# Fitting a nanobody to an acyl carrier protein

An acidic surface interspersed with hydrophobic side chains poses a chemical problem: a binder must cover the nonpolar groups while compensating any charges it removes from water. Here that surface belonged to an acyl carrier protein from Actinomycetota.

Target sequence: MTTVAEPAQLHDLIADVLDLDPGTVTDADTPATLPAWTSLRHLQLVVTLEEVYAVSFAYEEVRDVPSIGFLRDLLRGKGAAV

Starting nanobody: QVQLVESGGGLVQAEGSLRLSCLVSGDVSGFRSEGWYRQAPGKQREFVARINWFGELRYADSVRGRFTISKDNSKKTLYLQMGSLQPEDTAVYYCRLRGGVIYWGQGTQVTVSS

The two are predicted to dock like this:
């Protein structure tokens, strides 16, 4: 019996942290389009992304996040394979 | 290395119950979310239920009120209690563990006869 492994998708990780259904999040989503993206969830998301992708964020990098696409680009700039 | 072993599937009559188990072995450090997906013949794999890192539960609308997800961390086991089963619930059920990598079990067949 063989467990199958595959890379996690950024959108699904974010949906999980925001307590949303899988497949409901896109790069175009913002804190304004996702009411579940509260200040508390934002902190949880930042900590989760740092752990999962083994990166560190400076406060100014994540203080104001305009969209999920911005987060993807920020992660790519830090070497994450997203 | 991480392994997922599902058990508890089988043939059951409509309105019956089954309990699925998923034994997690290996070291899965860091963030994780644990859940169940299912795939019926000719259909895409679909979400059933999950427990996220923070302990929050989520269910697909089609199973809410009938299925219950739970886990026992001391036994490294994820459960899906399935009640009021209908023929439409017939599928291969997969255990899924997600962190930076997604792990899928091999699946366990659930068949609900009318």
């Amino acid at each position: 019996m063989t467990t199958v492994a595959e890379p996690a998708q950024l959108h699904d990780l974010i949906a999980d942290v925001l307590d949303l259904d899988p497949g409901t999040v896109t790069d175009a989503d913002t804190p304004a389009t996702l009411p579940a993206w509260t200040s508390l969830r934002h902190l949880q998301l930042v900590v989760t992304l740092e752990e999962v992708y083994a990166v560190s964020f400076a406060y100014e990098e994540v203080r104001d996040v305009p969209s999920i696409g911005f987060l993807r680009d920020l992660l790519r700039g830090k070497g994450a394979a997203v | 290395q991480v392994q997922l072993v599902e058990s508890g599937g089988g043939l059951v009559q409509a309105e019956g119950s089954l309990r699925l188990s998923c034994l997690v072995s290996g070291d899965v450090s860091g963030f994780r979310s644990e859940g169940w997906y299912r795939q019926a013949p000719g259909k895409q794999r679909e979400f059933v239920a999950r427990i996220n890192w923070f302990g929050e539960l989520r269910y697909a609308d089609s199973v809410r009120g009938r299925f219950t997800i739970s886990k026992d961390n001391s036994k490294k086991t994820l459960y899906l209690q399935m009640g009021s089963l209908q023929p439409e619930d017939t599928a291969v059920y997969y255990c899924r563990l997600r962190g930076g990598v997604i792990y899928w079990g091999q699946g366990t067949q659930v068949t609900v006869s009318s």

All structures and outcomes were computed predictions, untested by experiment. Numbering runs sequentially along each chain, without an antibody scheme. Changed positions belong to the binder, whose binding loops are called CDRs, and their contact partners belong to the target. Each variant was made from, and compared with, the best so far: the working design.

## 1. p.Gly30Asn

Gly30 in CDR1 had no stable target contact. With asparagine, the variant scored below the starting design and was dropped. It could not be placed reliably on the target, leaving the cause unclear.

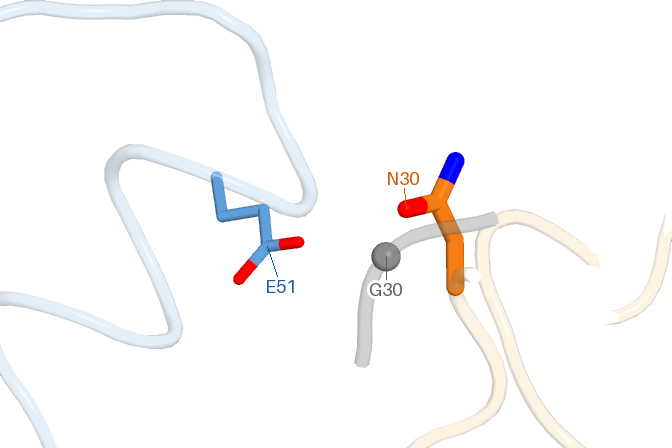
The p.Gly30Asn variant overlaid on the earlier pose near target Glu51, with the old residue gray, the new orange and the target blue. These views use one predicted model apiece and draw its polar contacts as dashes; only those that persist from model to model count as bonds in the text.

## 2. p.Ile102Thr

Ile102 in CDR3 paired its backbone with target Glu6 and rested against Glu6 and Ala8. Threonine scored far above it and was kept. The backbone hydrogen bond survived without the packing. Threonine probably preserved a strand-friendly branched shape while better suiting the polar surroundings of Glu6.

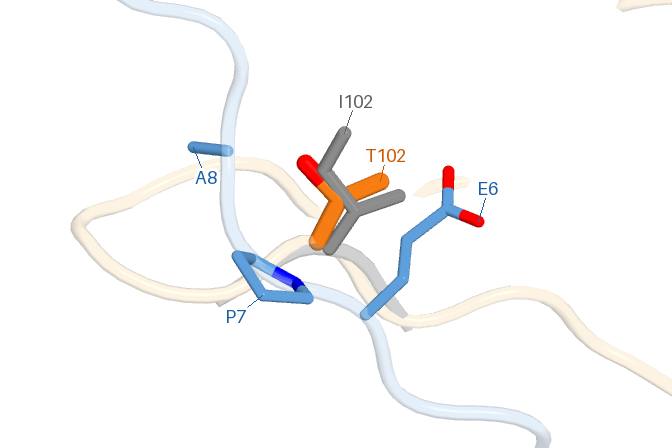
The p.Ile102Thr change beside target Glu6, Pro7 and Ala8.

## 3. p.Arg58Ile

Arg58 in CDR2 formed salt bridges with target Asp19 and Asp21, hydrogen-bonded to the Asp19 backbone and touched Leu20. This variant scored far below the working design. Isoleucine merely lay against Asp19, suggesting that this acidic loop needed a charged hydrogen-bond donor.

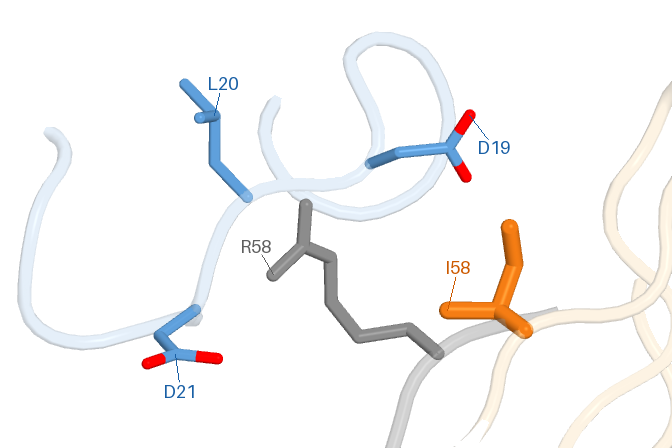
The p.Arg58Ile change with target Asp19, Leu20 and Asp21.

## 4. p.Arg32Val

Arg32 in CDR1 lacked a consistent partner. Valine scored about level with it and was not adopted. Val32 reached target Leu13, but binder Gly100 lost its backbone bond to Ala8, perhaps offsetting the gain.

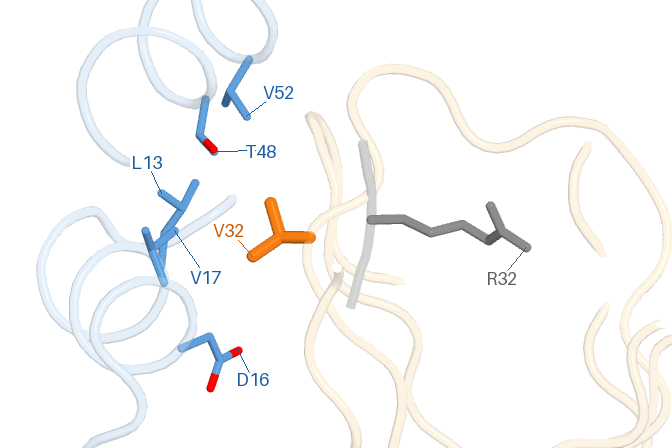
The p.Arg32Val change near target Leu13, Asp16 and Val17.

## 5. p.Arg32Val, p.Gly99Ala and p.Gly100Thr

Arg32 still had no partner. In CDR3, Gly99 grazed target Ala8, Leu13 and Val52, while Gly100 bonded to the Ala8 backbone. The combination scored above the working design and replaced it.

Val32 met Leu13, Ala99 brushed Val52, and Thr100 lightly touched Glu51 and Val52. Because valine alone had made little difference, the gain probably involved the CDR3 changes, possibly through a stiffer loop or cooperation with Val32.

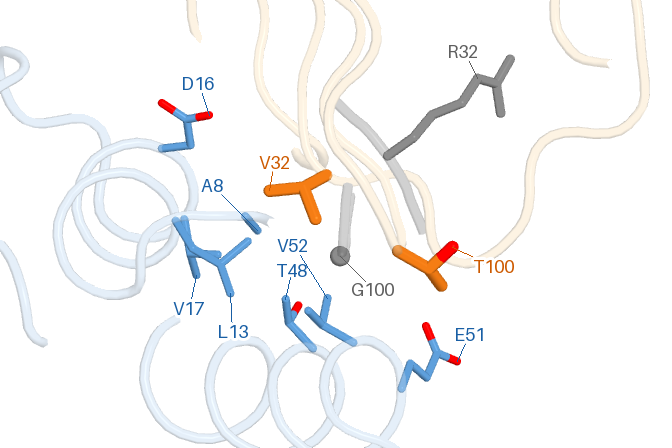
The p.Arg32Val and p.Gly100Thr changes with target Ala8, Leu13, Glu51 and Val52.

## 6. p.Glu56Val

Glu56 in CDR2 formed a salt bridge with target Arg41 but lay against the like-charged Asp19. Substituting valine put the score far below that of the working design. Val56 retained only the Asp19 contact, so the lost bridge apparently outweighed any relief from repulsion.

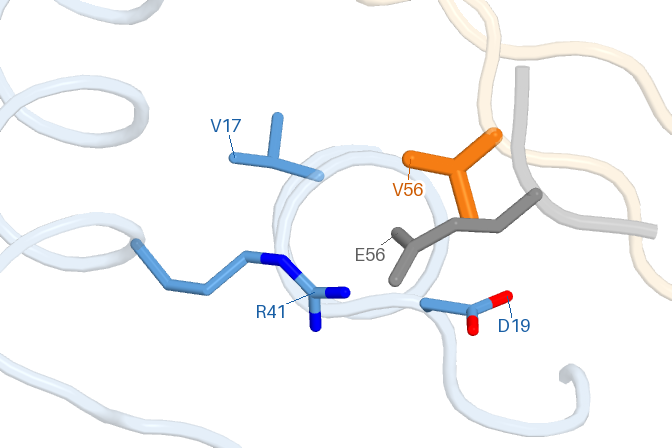
The p.Glu56Val change near target Val17, Asp19 and Arg41.

## 7. p.Ser33Val and p.Arg58Met

Ser33 in CDR1 hydrogen-bonded to target Asp16, and Arg58 bridged Asp19 and Asp21. Together, the replacements scored far below the working design. Both preserved packing but gave up polar bonds, probably leaving carboxylates poorly compensated. Their separate costs were unresolved.

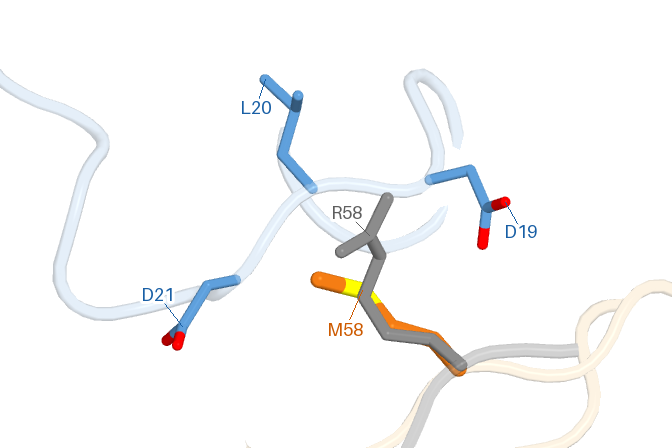
The p.Arg58Met change beside target Asp19, Leu20 and Asp21.

## 8. p.Phe54Tyr, p.Arg98Lys and p.Tyr103Asn

Phe54 in CDR2 touched target Leu40. In CDR3, Arg98 contacted Asp12 and Leu13 and paired with Asp16, while Tyr103 covered Thr3 and Ala5. The variant scored far below the working design.

Tyr54 hydrogen-bonded to Gln44 and Lys98 bridged Asp12 and Asp16, but Asn103 no longer reached Ala5, and binder Arg96 lost its Asp16 salt bridge. These losses may have outweighed the new bonds, though no single change could be blamed.

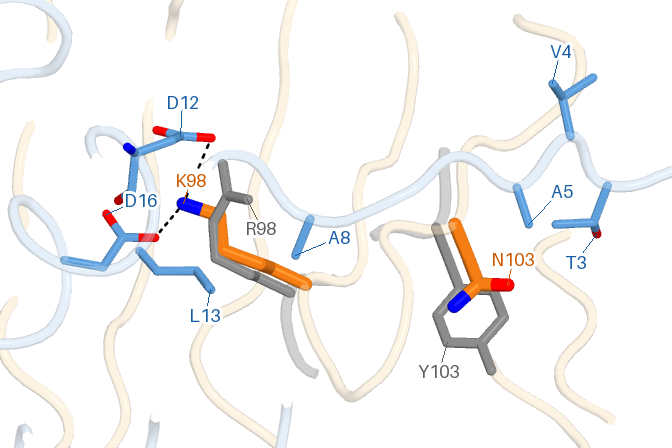
The p.Arg98Lys and p.Tyr103Asn changes with target Thr3, Ala5, Asp12 and Asp16.

## 9. p.Arg98Lys, p.Ala99Pro and p.Thr102Ala

Within CDR3, Arg98 paired with target Asp16, Ala99 skimmed Val52, and Thr102 bonded to the Glu6 backbone. This set scored far below the working design, and no dependable complex emerged. Proline may have distorted the loop, or alanine weakened the strand, but neither was tested alone.

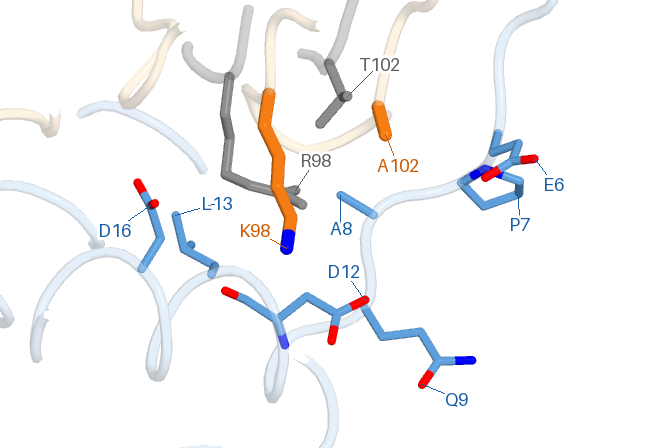
The p.Arg98Lys and p.Thr102Ala changes with target Glu6, Asp12 and Asp16.

## 10. p.Arg50Ser and p.Tyr103Pro

Arg50 in CDR2 formed salt bridges with target Asp16 and Asp19, while Tyr103 lay over Thr3 and Ala5. Scoring far below the working design, the variant had no trustworthy placement. Lost charge pairing and a proline within the pairing strand were both plausible causes.

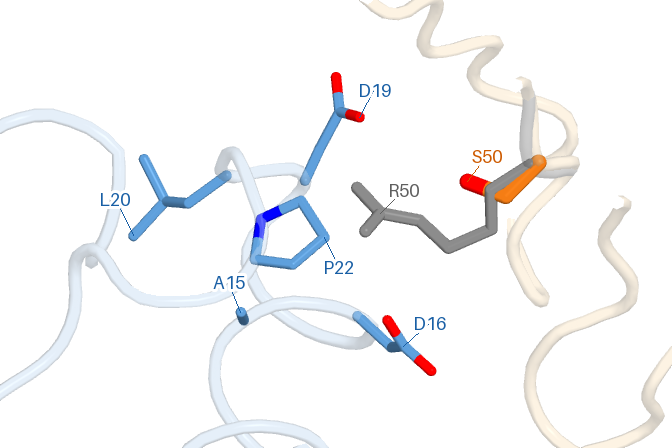
The p.Arg50Ser change, overlaid on the earlier pose, near target Asp16, Asp19 and Leu20.

## 11. p.Trp53Leu and p.Val101Tyr

Trp53 in CDR2 bonded to the target's Val17 backbone and contacted Val17, Arg41 and Gln44. Val101 in CDR3 scarcely reached Ala5 and Glu6. The pair scored above the working design, and both were carried forward.

Leu53 kept the Val17 packing, and Tyr101 settled against Glu6. A smaller residue at the helix and a larger one along the strand may have fitted better, although their contributions were not separated.

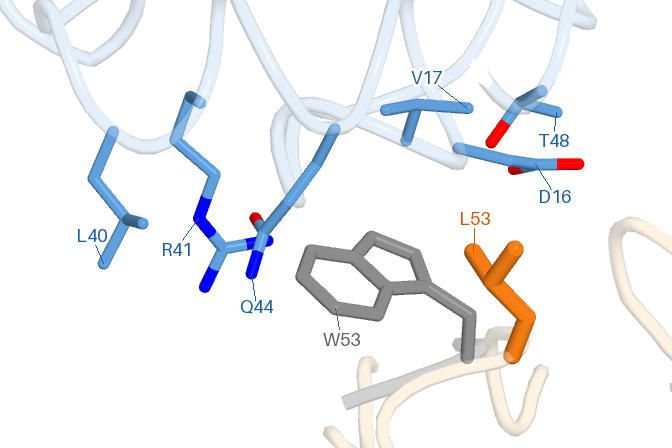
The p.Trp53Leu change near target Val17, Arg41 and Gln44.

## 12. p.Tyr101Phe

Tyr101 leaned on target Glu6. Removing its hydroxyl left the score essentially unchanged, and tyrosine stayed. Phenylalanine made the same contact, suggesting that the ring was sufficient.

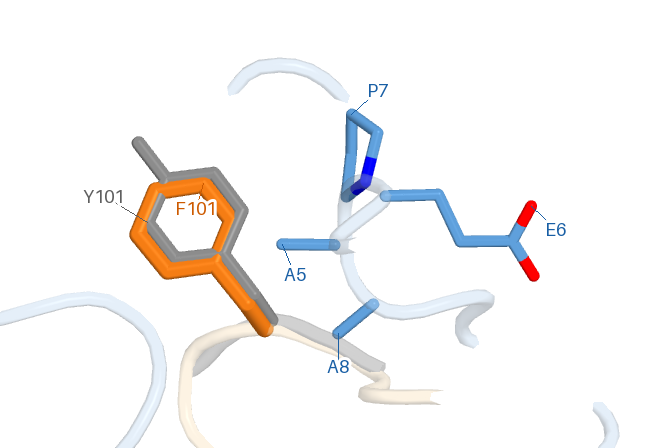
The p.Tyr101Phe change beside target Ala5, Glu6 and Pro7.

## 13. p.Ser33Thr

Ser33 touched and hydrogen-bonded to target Asp16. Threonine scored far below serine despite retaining both interactions. Binder Asn52 lost its bond to the Asp16 backbone, and binder Leu53 and Glu56 lost packing against Val17 and Asp19, respectively. The added methyl group may have displaced CDR2.

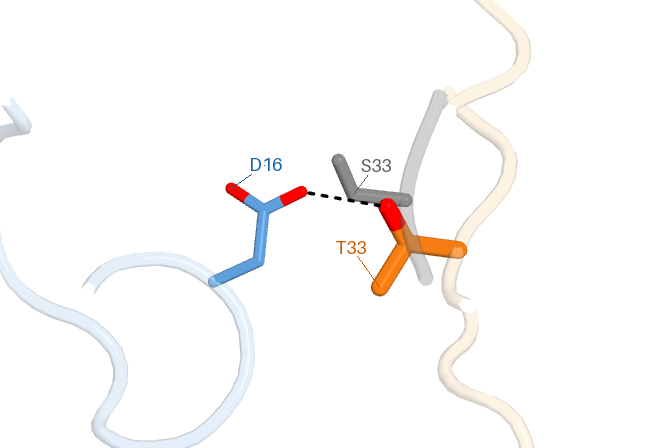
The p.Ser33Thr change at target Asp16.

## 14. p.Val32Gly and p.Tyr103Phe

Val32 contacted target Leu13, and Tyr103 covered Thr3 and Ala5. The resulting score fell far below that of the working design. Phe103 kept its partners, whereas Gly32 had none. Lost hydrophobic contact or a looser CDR1 seemed plausible, although a role for the tyrosine hydroxyl could not be excluded.

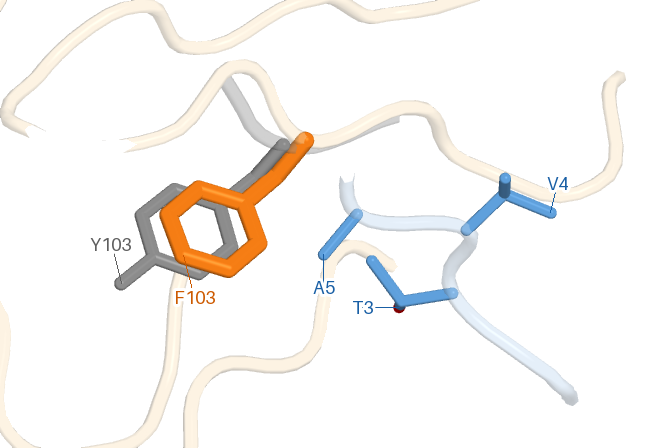
The p.Tyr103Phe change beside target Thr3, Val4 and Ala5.

## 15. p.Arg50Lys and p.Phe54Tyr

Arg50 bridged target Asp16 and Asp19, while Phe54 rested against Arg41 and Gln44. These changes scored far below the working design.

Lys50 kept both bridges but lost packing against Asp16, and Tyr54 gained a Gln44 hydrogen bond but left Arg41. Binder Val32 also shifted from Leu13 to Asp16 and Val17. Preserving charge and aromaticity was apparently insufficient to preserve the fit.

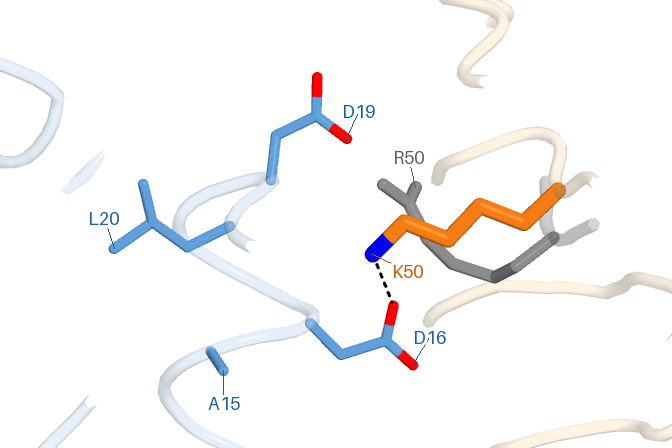
The p.Arg50Lys change near target Asp16 and Asp19.

## 16. p.Arg98Leu

Arg98 touched target Asp12 and Leu13 and formed a salt bridge with Asp16. Leucine scored above arginine and entered the working design.

Leu98 nestled against all three residues, and the backbone of binder Gly30 gained a bond to Glu51. With binder Arg50 and Arg96 still pairing with Asp16, another positive charge was probably less useful than nonpolar packing beside Leu13.

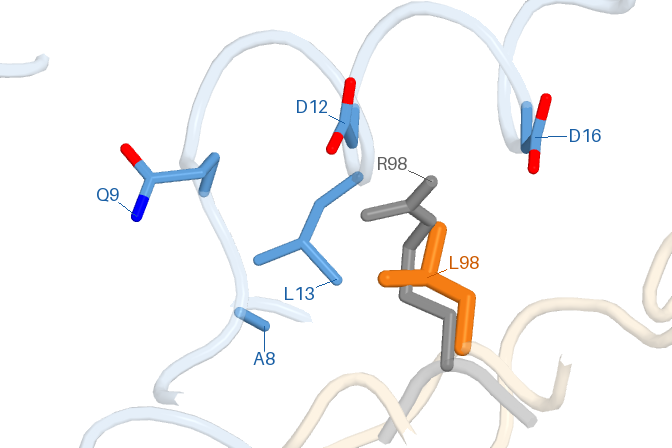
The p.Arg98Leu change with target Asp12, Leu13 and Asp16.

## 17. p.Tyr103Arg

Tyr103 lay across target Thr3 and Ala5. The arginine variant scored below the working design. Arg103 touched the same residues, but binder Leu4 and Gly30 lost their backbone bonds to Thr3 and Glu51, respectively. A flexible, charged chain may have supported this region less well than a ring.

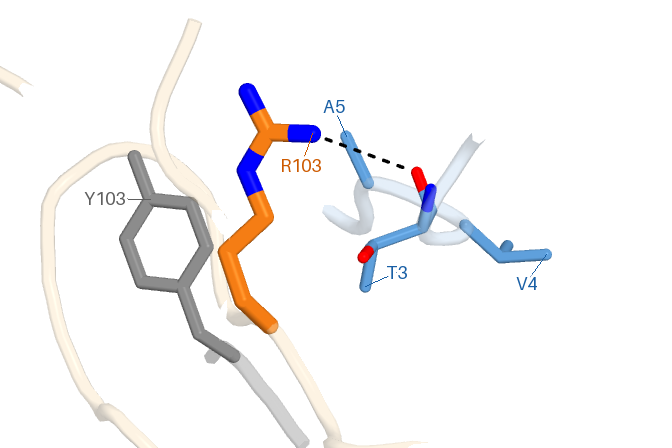
The p.Tyr103Arg change beside target Thr3, Val4 and Ala5.

## What the predictions favored

The best design was variant 16: QVQLVESGGGLVQAEGSLRLSCLVSGDVSGFVSEGWYRQAPGKQREFVARINLFGELRYADSVRGRFTISKDNSKKTLYLQMGSLQPEDTAVYYCRLLATYTYWGQGTQVTVSS

It scored far above the start and had a confidently predicted interface. It carried p.Arg32Val, p.Trp53Leu, p.Arg98Leu, p.Gly99Ala, p.Gly100Thr, p.Val101Tyr and p.Ile102Thr.

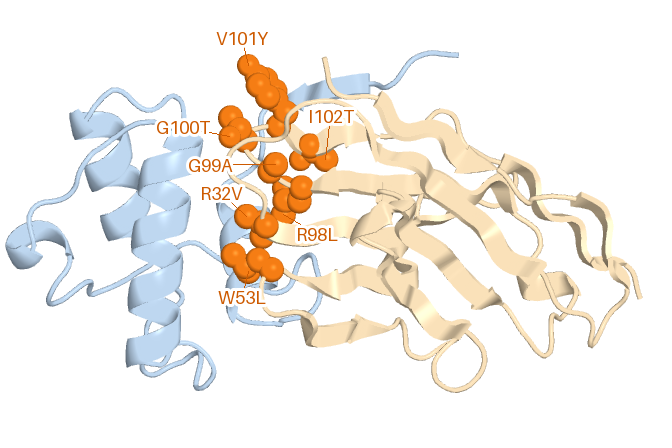
The final complex, with the target pale blue, the binder pale orange and the changed side chains as orange spheres.

Along the target's N-terminal segment, the predictions favored backbone pairing, with binder Thr100, Thr102 and Trp104 meeting Ala8, Glu6 and Val4. Small, polar threonine suited binder position 102, flanked by aromatic rings at 101 and 103.

At the target's acidic patch, they favored binder Arg50, Arg58 and Arg96 facing the aspartates, with the small hydroxyl side chain of Ser33 at Asp16. Nearby, binder Glu56 paired with target Arg41. Moderately sized aliphatic residues completed the fit: binder Val32 and Leu98 against Leu13, and Leu53 against Val17.

The predictions disfavored nonpolar replacements at binder positions 56 and 58, branching at 33, asparagine at 30 and arginine at 103. Variants that replaced Arg50 or put proline into CDR3 also fared poorly, though those changes were tried only in combinations.